User: The target is a bacterial coenzyme Q-binding protein COQ10 START domain-containing protein.

Target sequence: MKLYRLERSQPLPISVELAWSFFSDPRNLSEITPPGLGLRVTSDLPDRMHEGMIISYRLHPLFGVRLSWVTEITHVDEPTAFVDEQRFGPYRFWHHLHTFTSVDEGVEVRDLVSYGLPFGPVGRVCHGALVRSNLDRIFDFRGKILEDRFGRSGPAQDERR

Starting binder: GNEGYYESPFDFAAHMFAMLAAQYGIPVDIYRDEDTGKYVFYFRDEDKIYEFSDVEEMAKKMVKRLLEKIEEKLRNQ

Here is the predicted structure of the unmutated complex.
Amino acid sequence: MKLYRLERSQPLPISVELAWSFFSDPRNLSEITPPGLGLRVTSDLPDRMHEGMIISYRLHPLFGVRLSWVTEITHVDEPTAFVDEQRFGPYRFWHHLHTFTSVDEGVEVRDLVSYGLPFGPVGRVCHGALVRSNLDRIFDFRGKILEDRFGRSGPAQDERR
Amino acid sequence: GNEGYYESPFDFAAHMFAMLAAQYGIPVDIYRDEDTGKYVFYFRDEDKIYEFSDVEEMAKKMVKRLLEKIEEKLRNQ
């Protein structure tokens, strides 16, 4: 099985604890997902993230095209890391490491997604143009919304805040 | 019961294609013709129906066509 990787890093001018409280709550996921995808969490959610937690989602991005998937939280190291893995969904393999690292004026939020596609040759044909493009747009939107919500950890200008 | 998320390579490819086309506002109908068993793509802004018997050929050609249409849309922004 061919494994693909998507890695994103974004500094935000917030504490690690605030980043943890935001990203570890699946109720916040729809706020950082493109609204045209129609994402909804459909499972009951506990007050705090824990290992073994199951999260169900539904996406409704187009006429009659629906995705549902089931995710397990397989590792939790509060407040610095958690992992979600697909149990049922569109990927043959999905492993998403979230990390939150204290840096000079904030937190570095990193996403490392390792994923595999079904159906061999068809999966490989669809990866670069379709699947990766869909994922890139989702994460690009996420980054923009996070910047709008929490501010920008930028170059020299931030030193006067 | 349903042990796989997609029943066929066609369902997977069509689903991923439709998701990206929707993000760029490209209206496309994708289906399997009941009479011929062929995989069919119809872009509503074209006077041409794309038909395939082989799903890998379909994926290659339709991915290429979609990228061309996306590039066209981006030039007009």

Reply: Every structure here is modeled, and every verdict on binding is a prediction rather than a measurement.

User: With the starting binder as the template, what do Met19Leu and Lys60Phe do together?

Reply: The mutant ranks far worse. In the template, Met19 in helix 1 rests against target Leu67 and Asn134, and Lys60 in helix 2 against target Val125. The mutant cannot be placed reliably on the target, and neither substitution can be blamed alone.

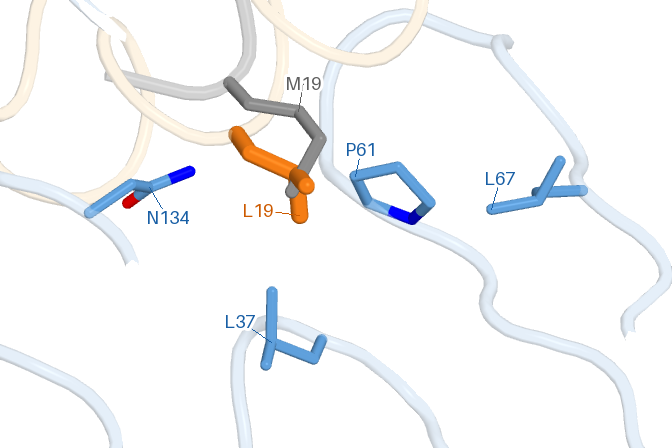
Met19Leu is shown with the old side chain gray, the new one orange, and target Leu37, Pro61, Leu67 and Asn134 blue. In every panel, a dashed line is a polar contact in that particular model; a bond that most other predictions lack is treated as absent in the text.

User: What about Leu67Lys in the binder?

Reply: It is strongly favored by the calculation and becomes the template. The leucine in helix 2 packs against target Ala129, which the lysine only grazes, so the local contact does not explain the gain. Elsewhere, binder Gly1 and Asn2 gain hydrogen bonds to target Gln86 and the Pro90 backbone, while binder Tyr24 loses one to target Arg137.

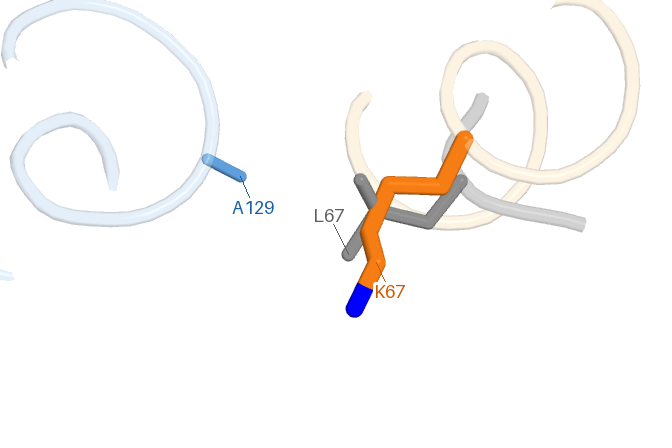
Binder Leu67Lys is shown beside target Ala129.

User: How does Ala18Glu fare?

Reply: It ranks about the same, so the template stays. Both residues at this helix 1 position only brush target Gly64 and Val65. Elsewhere, binder Gln23 gains a hydrogen bond to target Arg137, and binder Met16 loses one to target Asn134.

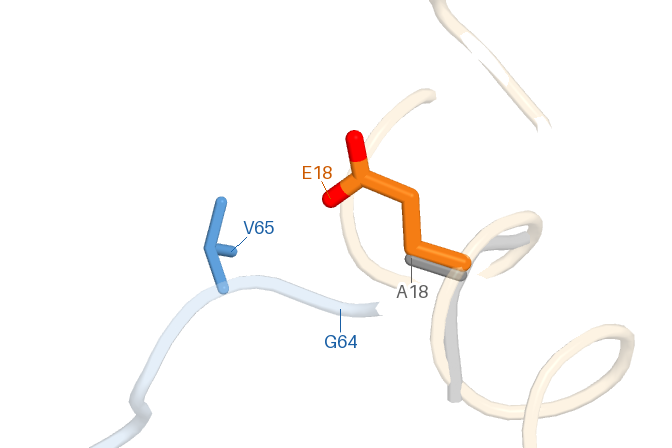
Ala18Glu is shown with target Gly64 and Val65.

User: And Tyr6Trp with Phe12Thr?

Reply: The calculation heavily disfavors the pair. Tyr6, in the binder's opening loop, lies against target Pro90 and Phe119, while Phe12 in helix 1 meets target Leu117, Pro118, Phe119 and Cys126. Enlarging one ring and removing the other may spoil the fit to this nonpolar patch, but the mutant has no dependable modeled position to confirm that.

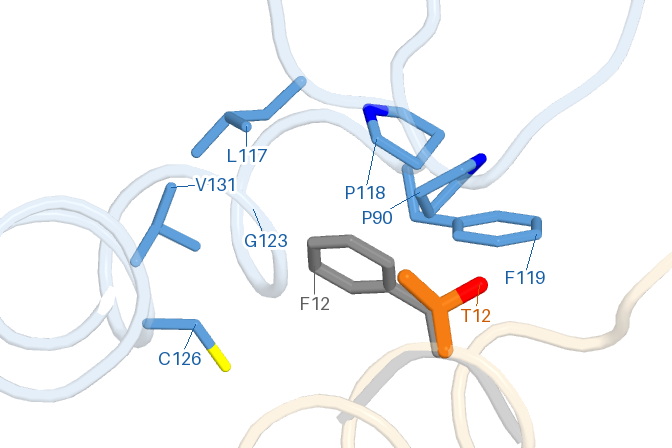
Phe12Thr is overlaid on the earlier design's pose, near target Leu117, Pro118, Phe119 and Cys126.

User: What happens with Asn2Ala?

Reply: This mutant ranks worse. Asn2 in the binder's loop hydrogen-bonds to the backbone of target Pro90 and leans on Tyr91 and Arg92. Alanine keeps no lasting contact, probably because it is too short to reach this target loop.

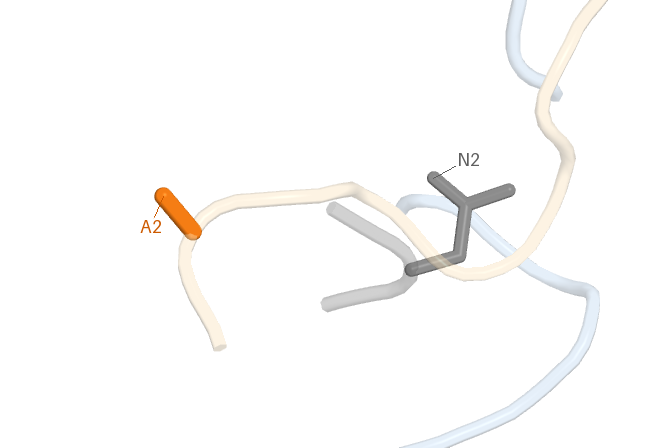
Asn2Ala is shown with the old binder overlaid on the new pose.

User: What if Ala13Leu and Ala18Glu come together?

Reply: The pair ranks better, and both enter the template. In helix 1, Leu13 settles against target Val122 and Cys126, which alanine hardly reaches. Binder Glu18 now meets target Gly64 and hydrogen-bonds to the Val65 backbone. Since Ala18Glu alone makes little difference, the leucine probably matters, either by filling nonpolar space or by acting together with the glutamate.

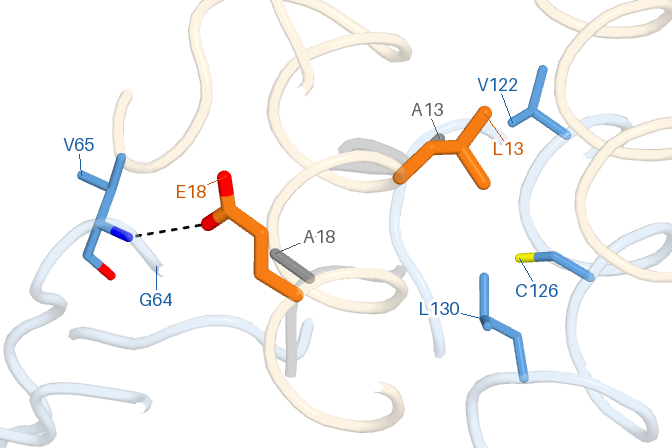
Ala13Leu and Ala18Glu are shown with target Gly64, Val65, Val122, Cys126 and Leu130.

User: How does the reversal Lys67Leu compare?

Reply: It is disfavored by the calculation, so lysine stays. In this template the lysine sits against target Ala129, and leucine only skims it. Both directions of the swap favor lysine, perhaps because a flexible, charged side chain suits the edge of the interface.

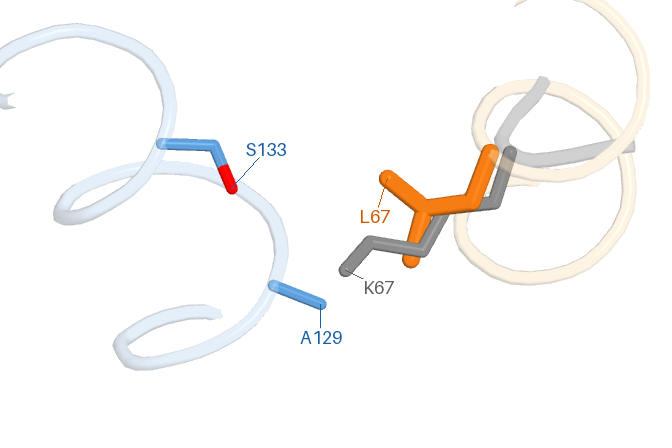
Binder Lys67Leu is shown with target Ala129 and Ser133.

User: What does Tyr5Leu do?

Reply: It ranks worse. Tyr5 in the binder's loop covers target Ser68, Phe88, Gly89 and Pro90 and hydrogen-bonds to the Ser68 backbone. Leucine keeps most of that packing and adds target Leu67, but loses Ser68 entirely. Tyrosine's combination of a broad ring and a hydroxyl seems to suit this spot.

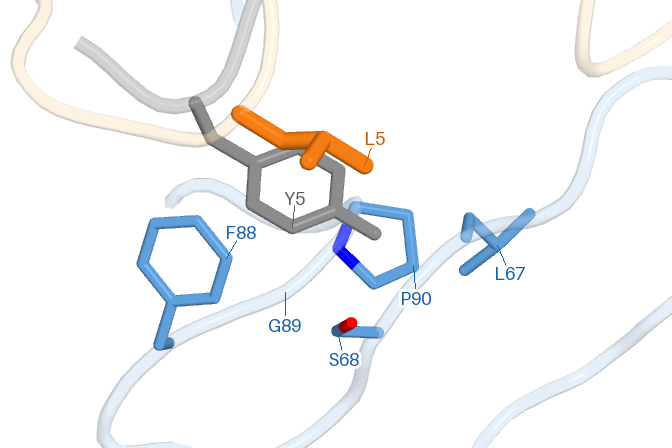
Tyr5Leu is shown among target Leu67, Ser68, Phe88, Gly89 and Pro90.

User: And Leu20Phe combined with Lys67Leu?

Reply: That mutant ranks far worse. Phe20 in helix 1 still touches target Leu130, Ser133 and Asn134, but the hydrogen bond from its backbone to Asn134 disappears. Binder Leu67 again scarcely reaches target Ala129. The drop exceeds that of Lys67Leu alone, suggesting that the bulky ring adds a penalty, perhaps by displacing the helix.

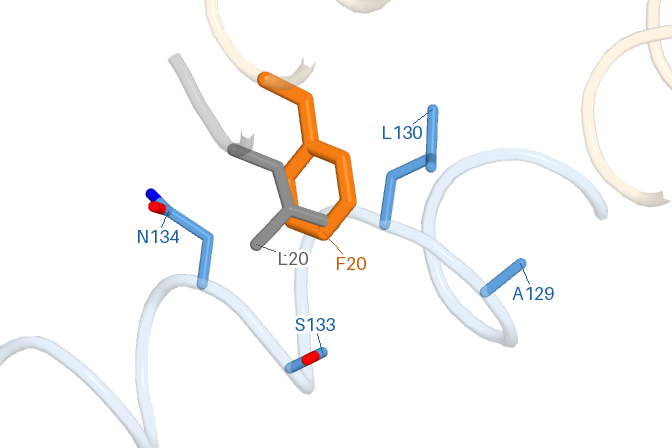
Leu20Phe is shown with target Ala129, Leu130, Ser133 and Asn134.

User: What is the result of Phe12Arg?

Reply: It is strongly disfavored. Arginine gives up target Leu117, Phe119 and Cys126 and instead hydrogen-bonds to the backbones of target Gly89 and Tyr91. The binder shifts, and its Tyr5 loses target Ser68 and Phe88. The nonpolar patch likely accommodates a charge poorly, and the new hydrogen bonds do not compensate.

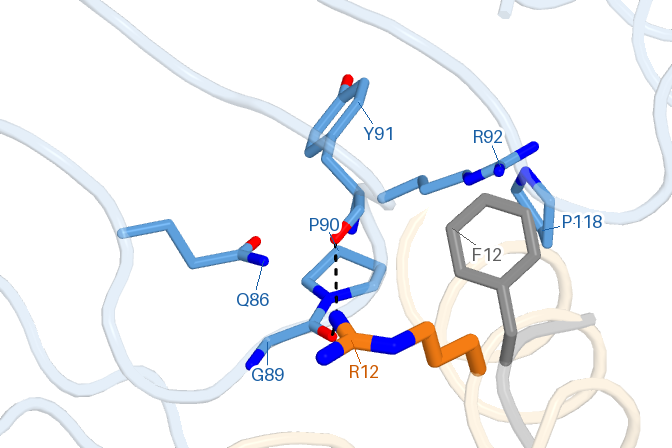
Phe12Arg is shown near target Gly89, Tyr91, Arg92 and Pro118, with the old binder overlaid on the new pose.

User: How about Pro27Gln?

Reply: The calculation disfavors it. Both residues at this binder loop position touch target Phe63, so the contacts offer no clear explanation. Proline's rigidity may help shape the loop.

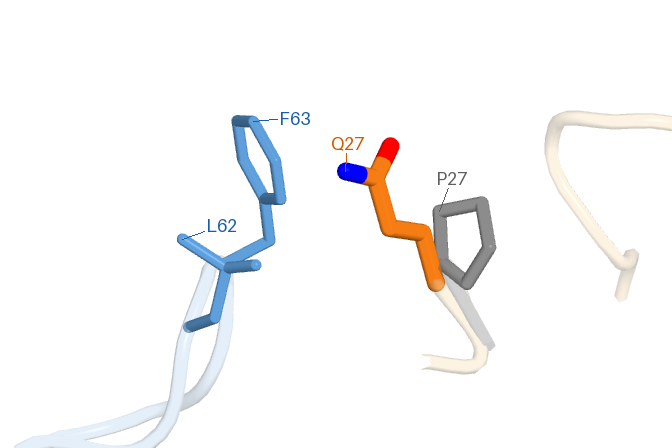
Pro27Gln is shown beside target Leu62 and Phe63.

User: Where does Ala22Val rank?

Reply: It ranks worse than the template. Ala22 in helix 1 nestles against target Pro61 and Leu62, whereas valine trades Leu62 for Gly36. Binder Pro27 also loses target Phe63, and binder Leu13 and Glu56 lose target Val122, although other contacts form. The branched side chain may be too large for the helix to sit as before.

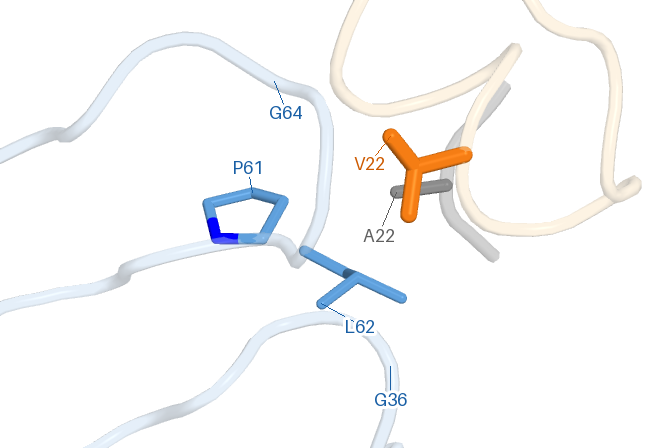
Ala22Val is shown with target Gly36, Pro61, Leu62 and Gly64.

User: What does Glu3Pro change?

Reply: The mutant is disfavored. Glu3 in the binder's loop only brushes target Phe88, and proline makes no persistent contact. Nearby, however, binder Tyr5 loses its packing against target Ser68 and Phe88. Proline restricts the backbone and may pull that tyrosine out of place.

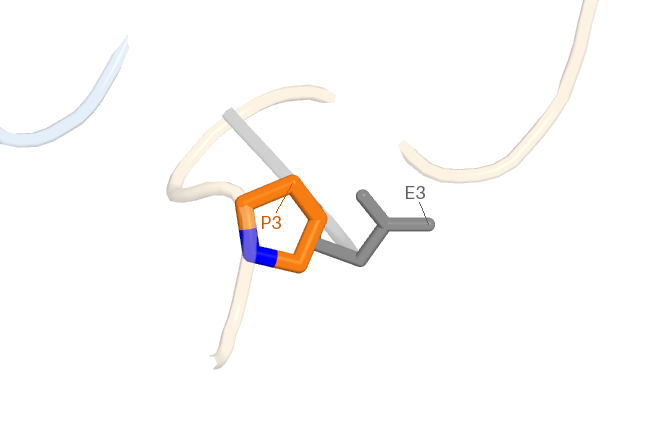
Glu3Pro is shown with no target residue close enough to draw.

User: And Asn2Phe?

Reply: This one ranks worse. Phenylalanine keeps target Arg92 and reaches Pro118 and Phe119, but gives up asparagine's packing against target Tyr91 and its hydrogen bonds to that loop's backbone. Alanine also loses Tyr91, so that contact may matter.

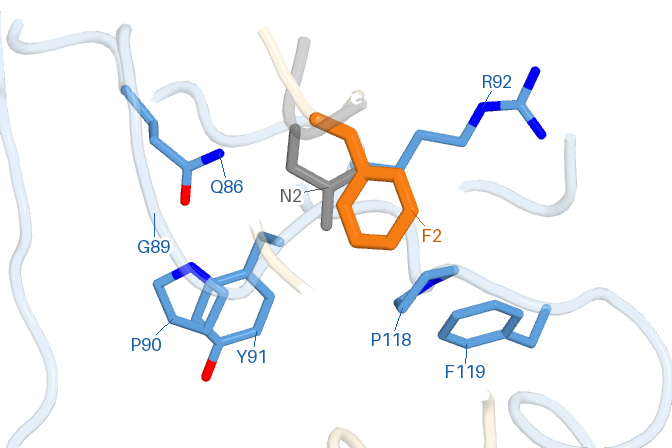
Asn2Phe is shown with target Pro90, Tyr91, Arg92, Pro118 and Phe119.

User: How does Glu56Ile do?

Reply: It is favored by the calculation and joins the template. Both side chains reach from helix 2 to target Val122, so no new partner accounts for the gain. Isoleucine plausibly makes a better neighbor for a nonpolar valine than a charged carboxylate does.

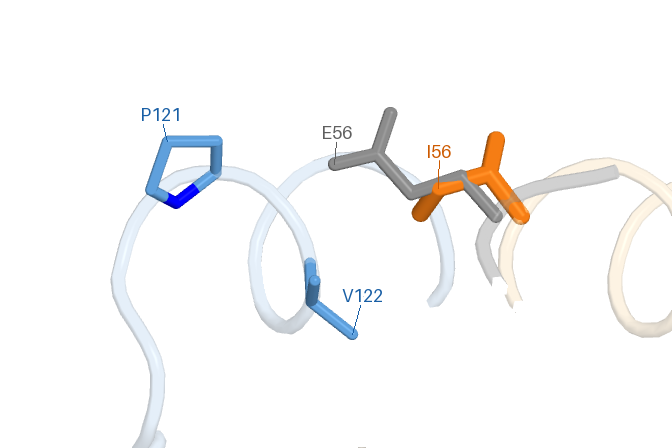
Glu56Ile is shown beside target Pro121 and Val122.

User: What about Pro9Ala with Gln23Arg?

Reply: Together they rank far worse. In helix 1, Ala9 retains proline's contacts with target Phe119 and Val122. Binder Gln23 fits against target Pro34, Leu37 and Arg137 and hydrogen-bonds to Asn134; arginine loses these interactions and brings a positive charge close to Arg137. Repulsion is a plausible cause, though neither substitution is tested alone.

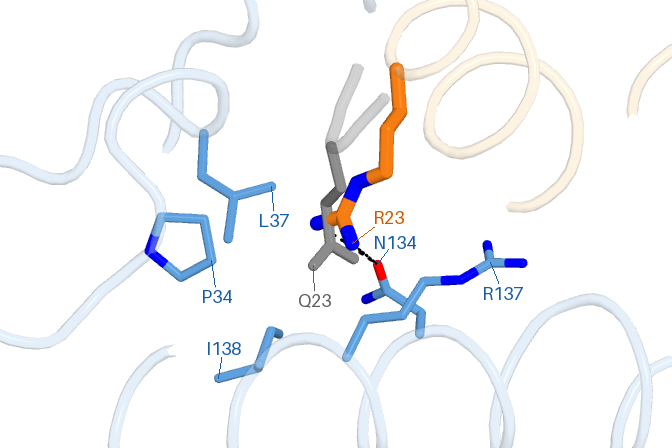
Gln23Arg is shown among target Pro34, Leu37, Asn134, Arg137 and Ile138.

User: What comes of Glu18Val?

Reply: The calculation disfavors it. Valine still touches target Gly64, but its side chain cannot hydrogen-bond to the backbone of target Val65. That bond may be useful in this template, even though glutamate makes little difference in the earlier mutant where it hardly reaches the loop.

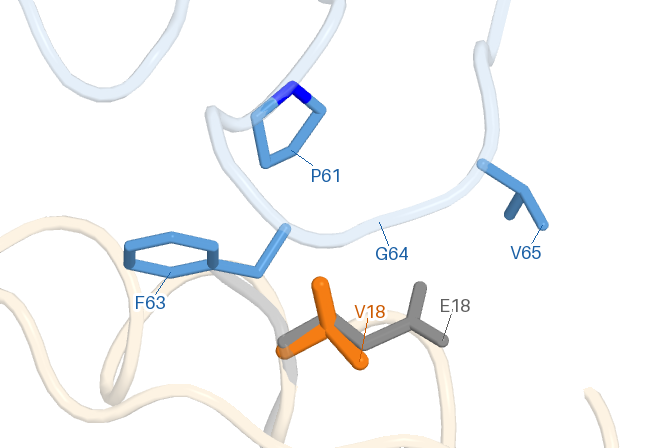
Glu18Val is shown with target Pro61, Phe63, Gly64 and Val65.

User: And Tyr6Ile together with Tyr24Trp?

Reply: This mutant ranks much worse. Binder Ile6 keeps target Pro90 and Phe119 and adds target Leu67, while Trp24 in helix 1 keeps target Arg137. Binder Tyr5, however, loses target Gly89, Pro90 and the hydrogen bond to Ser68. A rearranged opening loop may be responsible, but the two substitutions cannot be separated.

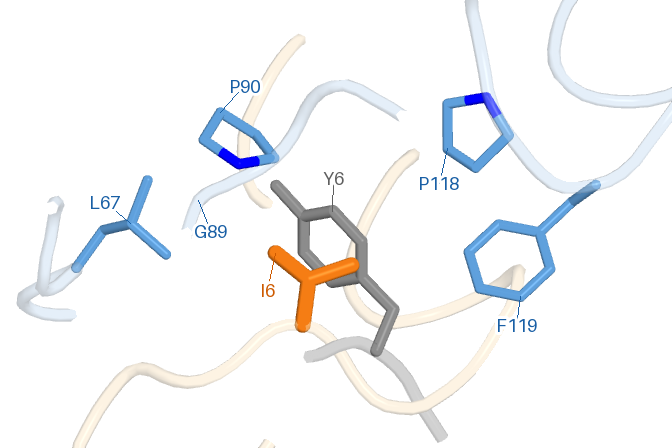
Tyr6Ile is shown with target Leu67, Gly89, Pro90, Pro118 and Phe119.

User: How does Asn2Tyr compare?

Reply: It ranks roughly level with the template, which keeps Asn2. Tyrosine loses the hydrogen bond to target Pro90 but holds Tyr91 and Arg92 and adds Pro118. That bond therefore seems replaceable, while contact with target Tyr91 distinguishes asparagine and tyrosine from the disfavored alanine and phenylalanine.

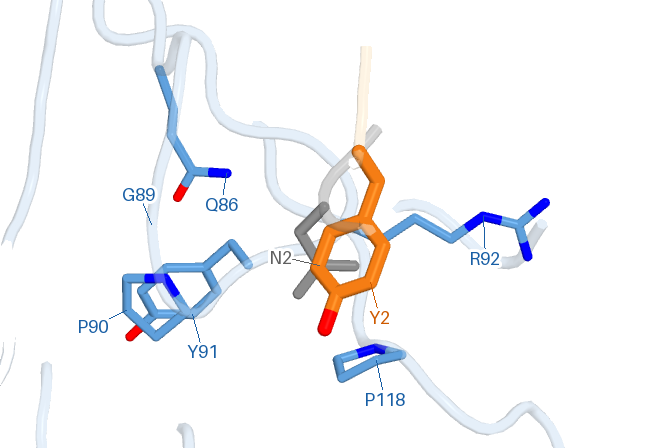
Asn2Tyr is shown with target Pro90, Tyr91, Arg92 and Pro118.

User: Which design is best overall?

Reply: The template carrying Ala13Leu, Ala18Glu, Glu56Ile and Leu67Lys. It ranks far better than the starting binder, and its interface is predicted with confidence.

Its sequence: GNEGYYESPFDFLAHMFEMLAAQYGIPVDIYRDEDTGKYVFYFRDEDKIYEFSDVIEMAKKMVKRLKEKIEEKLRNQ

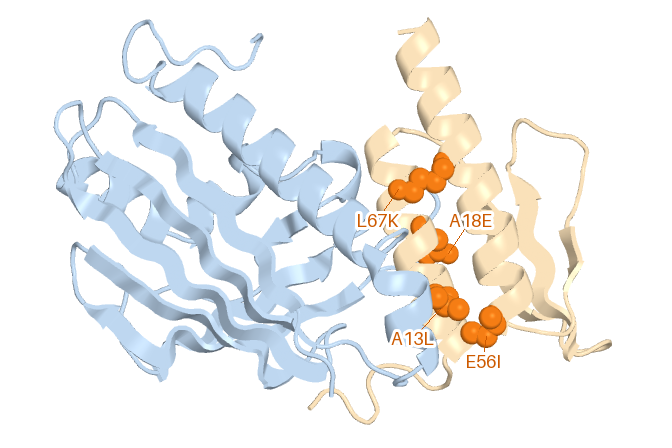
The final complex is shown with the target pale blue, the binder pale orange, and side chains that differ from the start as orange spheres.

User: What does this target want from a binder?

Reply: The predictions favor a nonpolar face on helix 1. Binder Pro9, Phe12 and Leu13 cover the patch around target Phe119, Val122 and Cys126. Binder Met16, Phe17 and Leu20 gather around target Leu130, and binder Met19 meets target Leu37 and Leu67. Helix 2 adds Ile56 against target Val122.

Around that face, they favor side chains that both pack and hydrogen-bond: binder Tyr5 with target Ser68, Glu18 with target Val65, Gln23 with target Asn134, and Lys67 with target Ala129 and Ser133. Binder position 2 does best when it reaches target Tyr91, and position 22 when it stays small.

They argue against a positive charge at binder position 12, valine at 18 or 22, leucine at 5 or 67, adding proline at 3 and removing it at 27. Phenylalanine at 20, arginine at 23 and replacements for Tyr6 also look best avoided, though that evidence comes only from paired substitutions.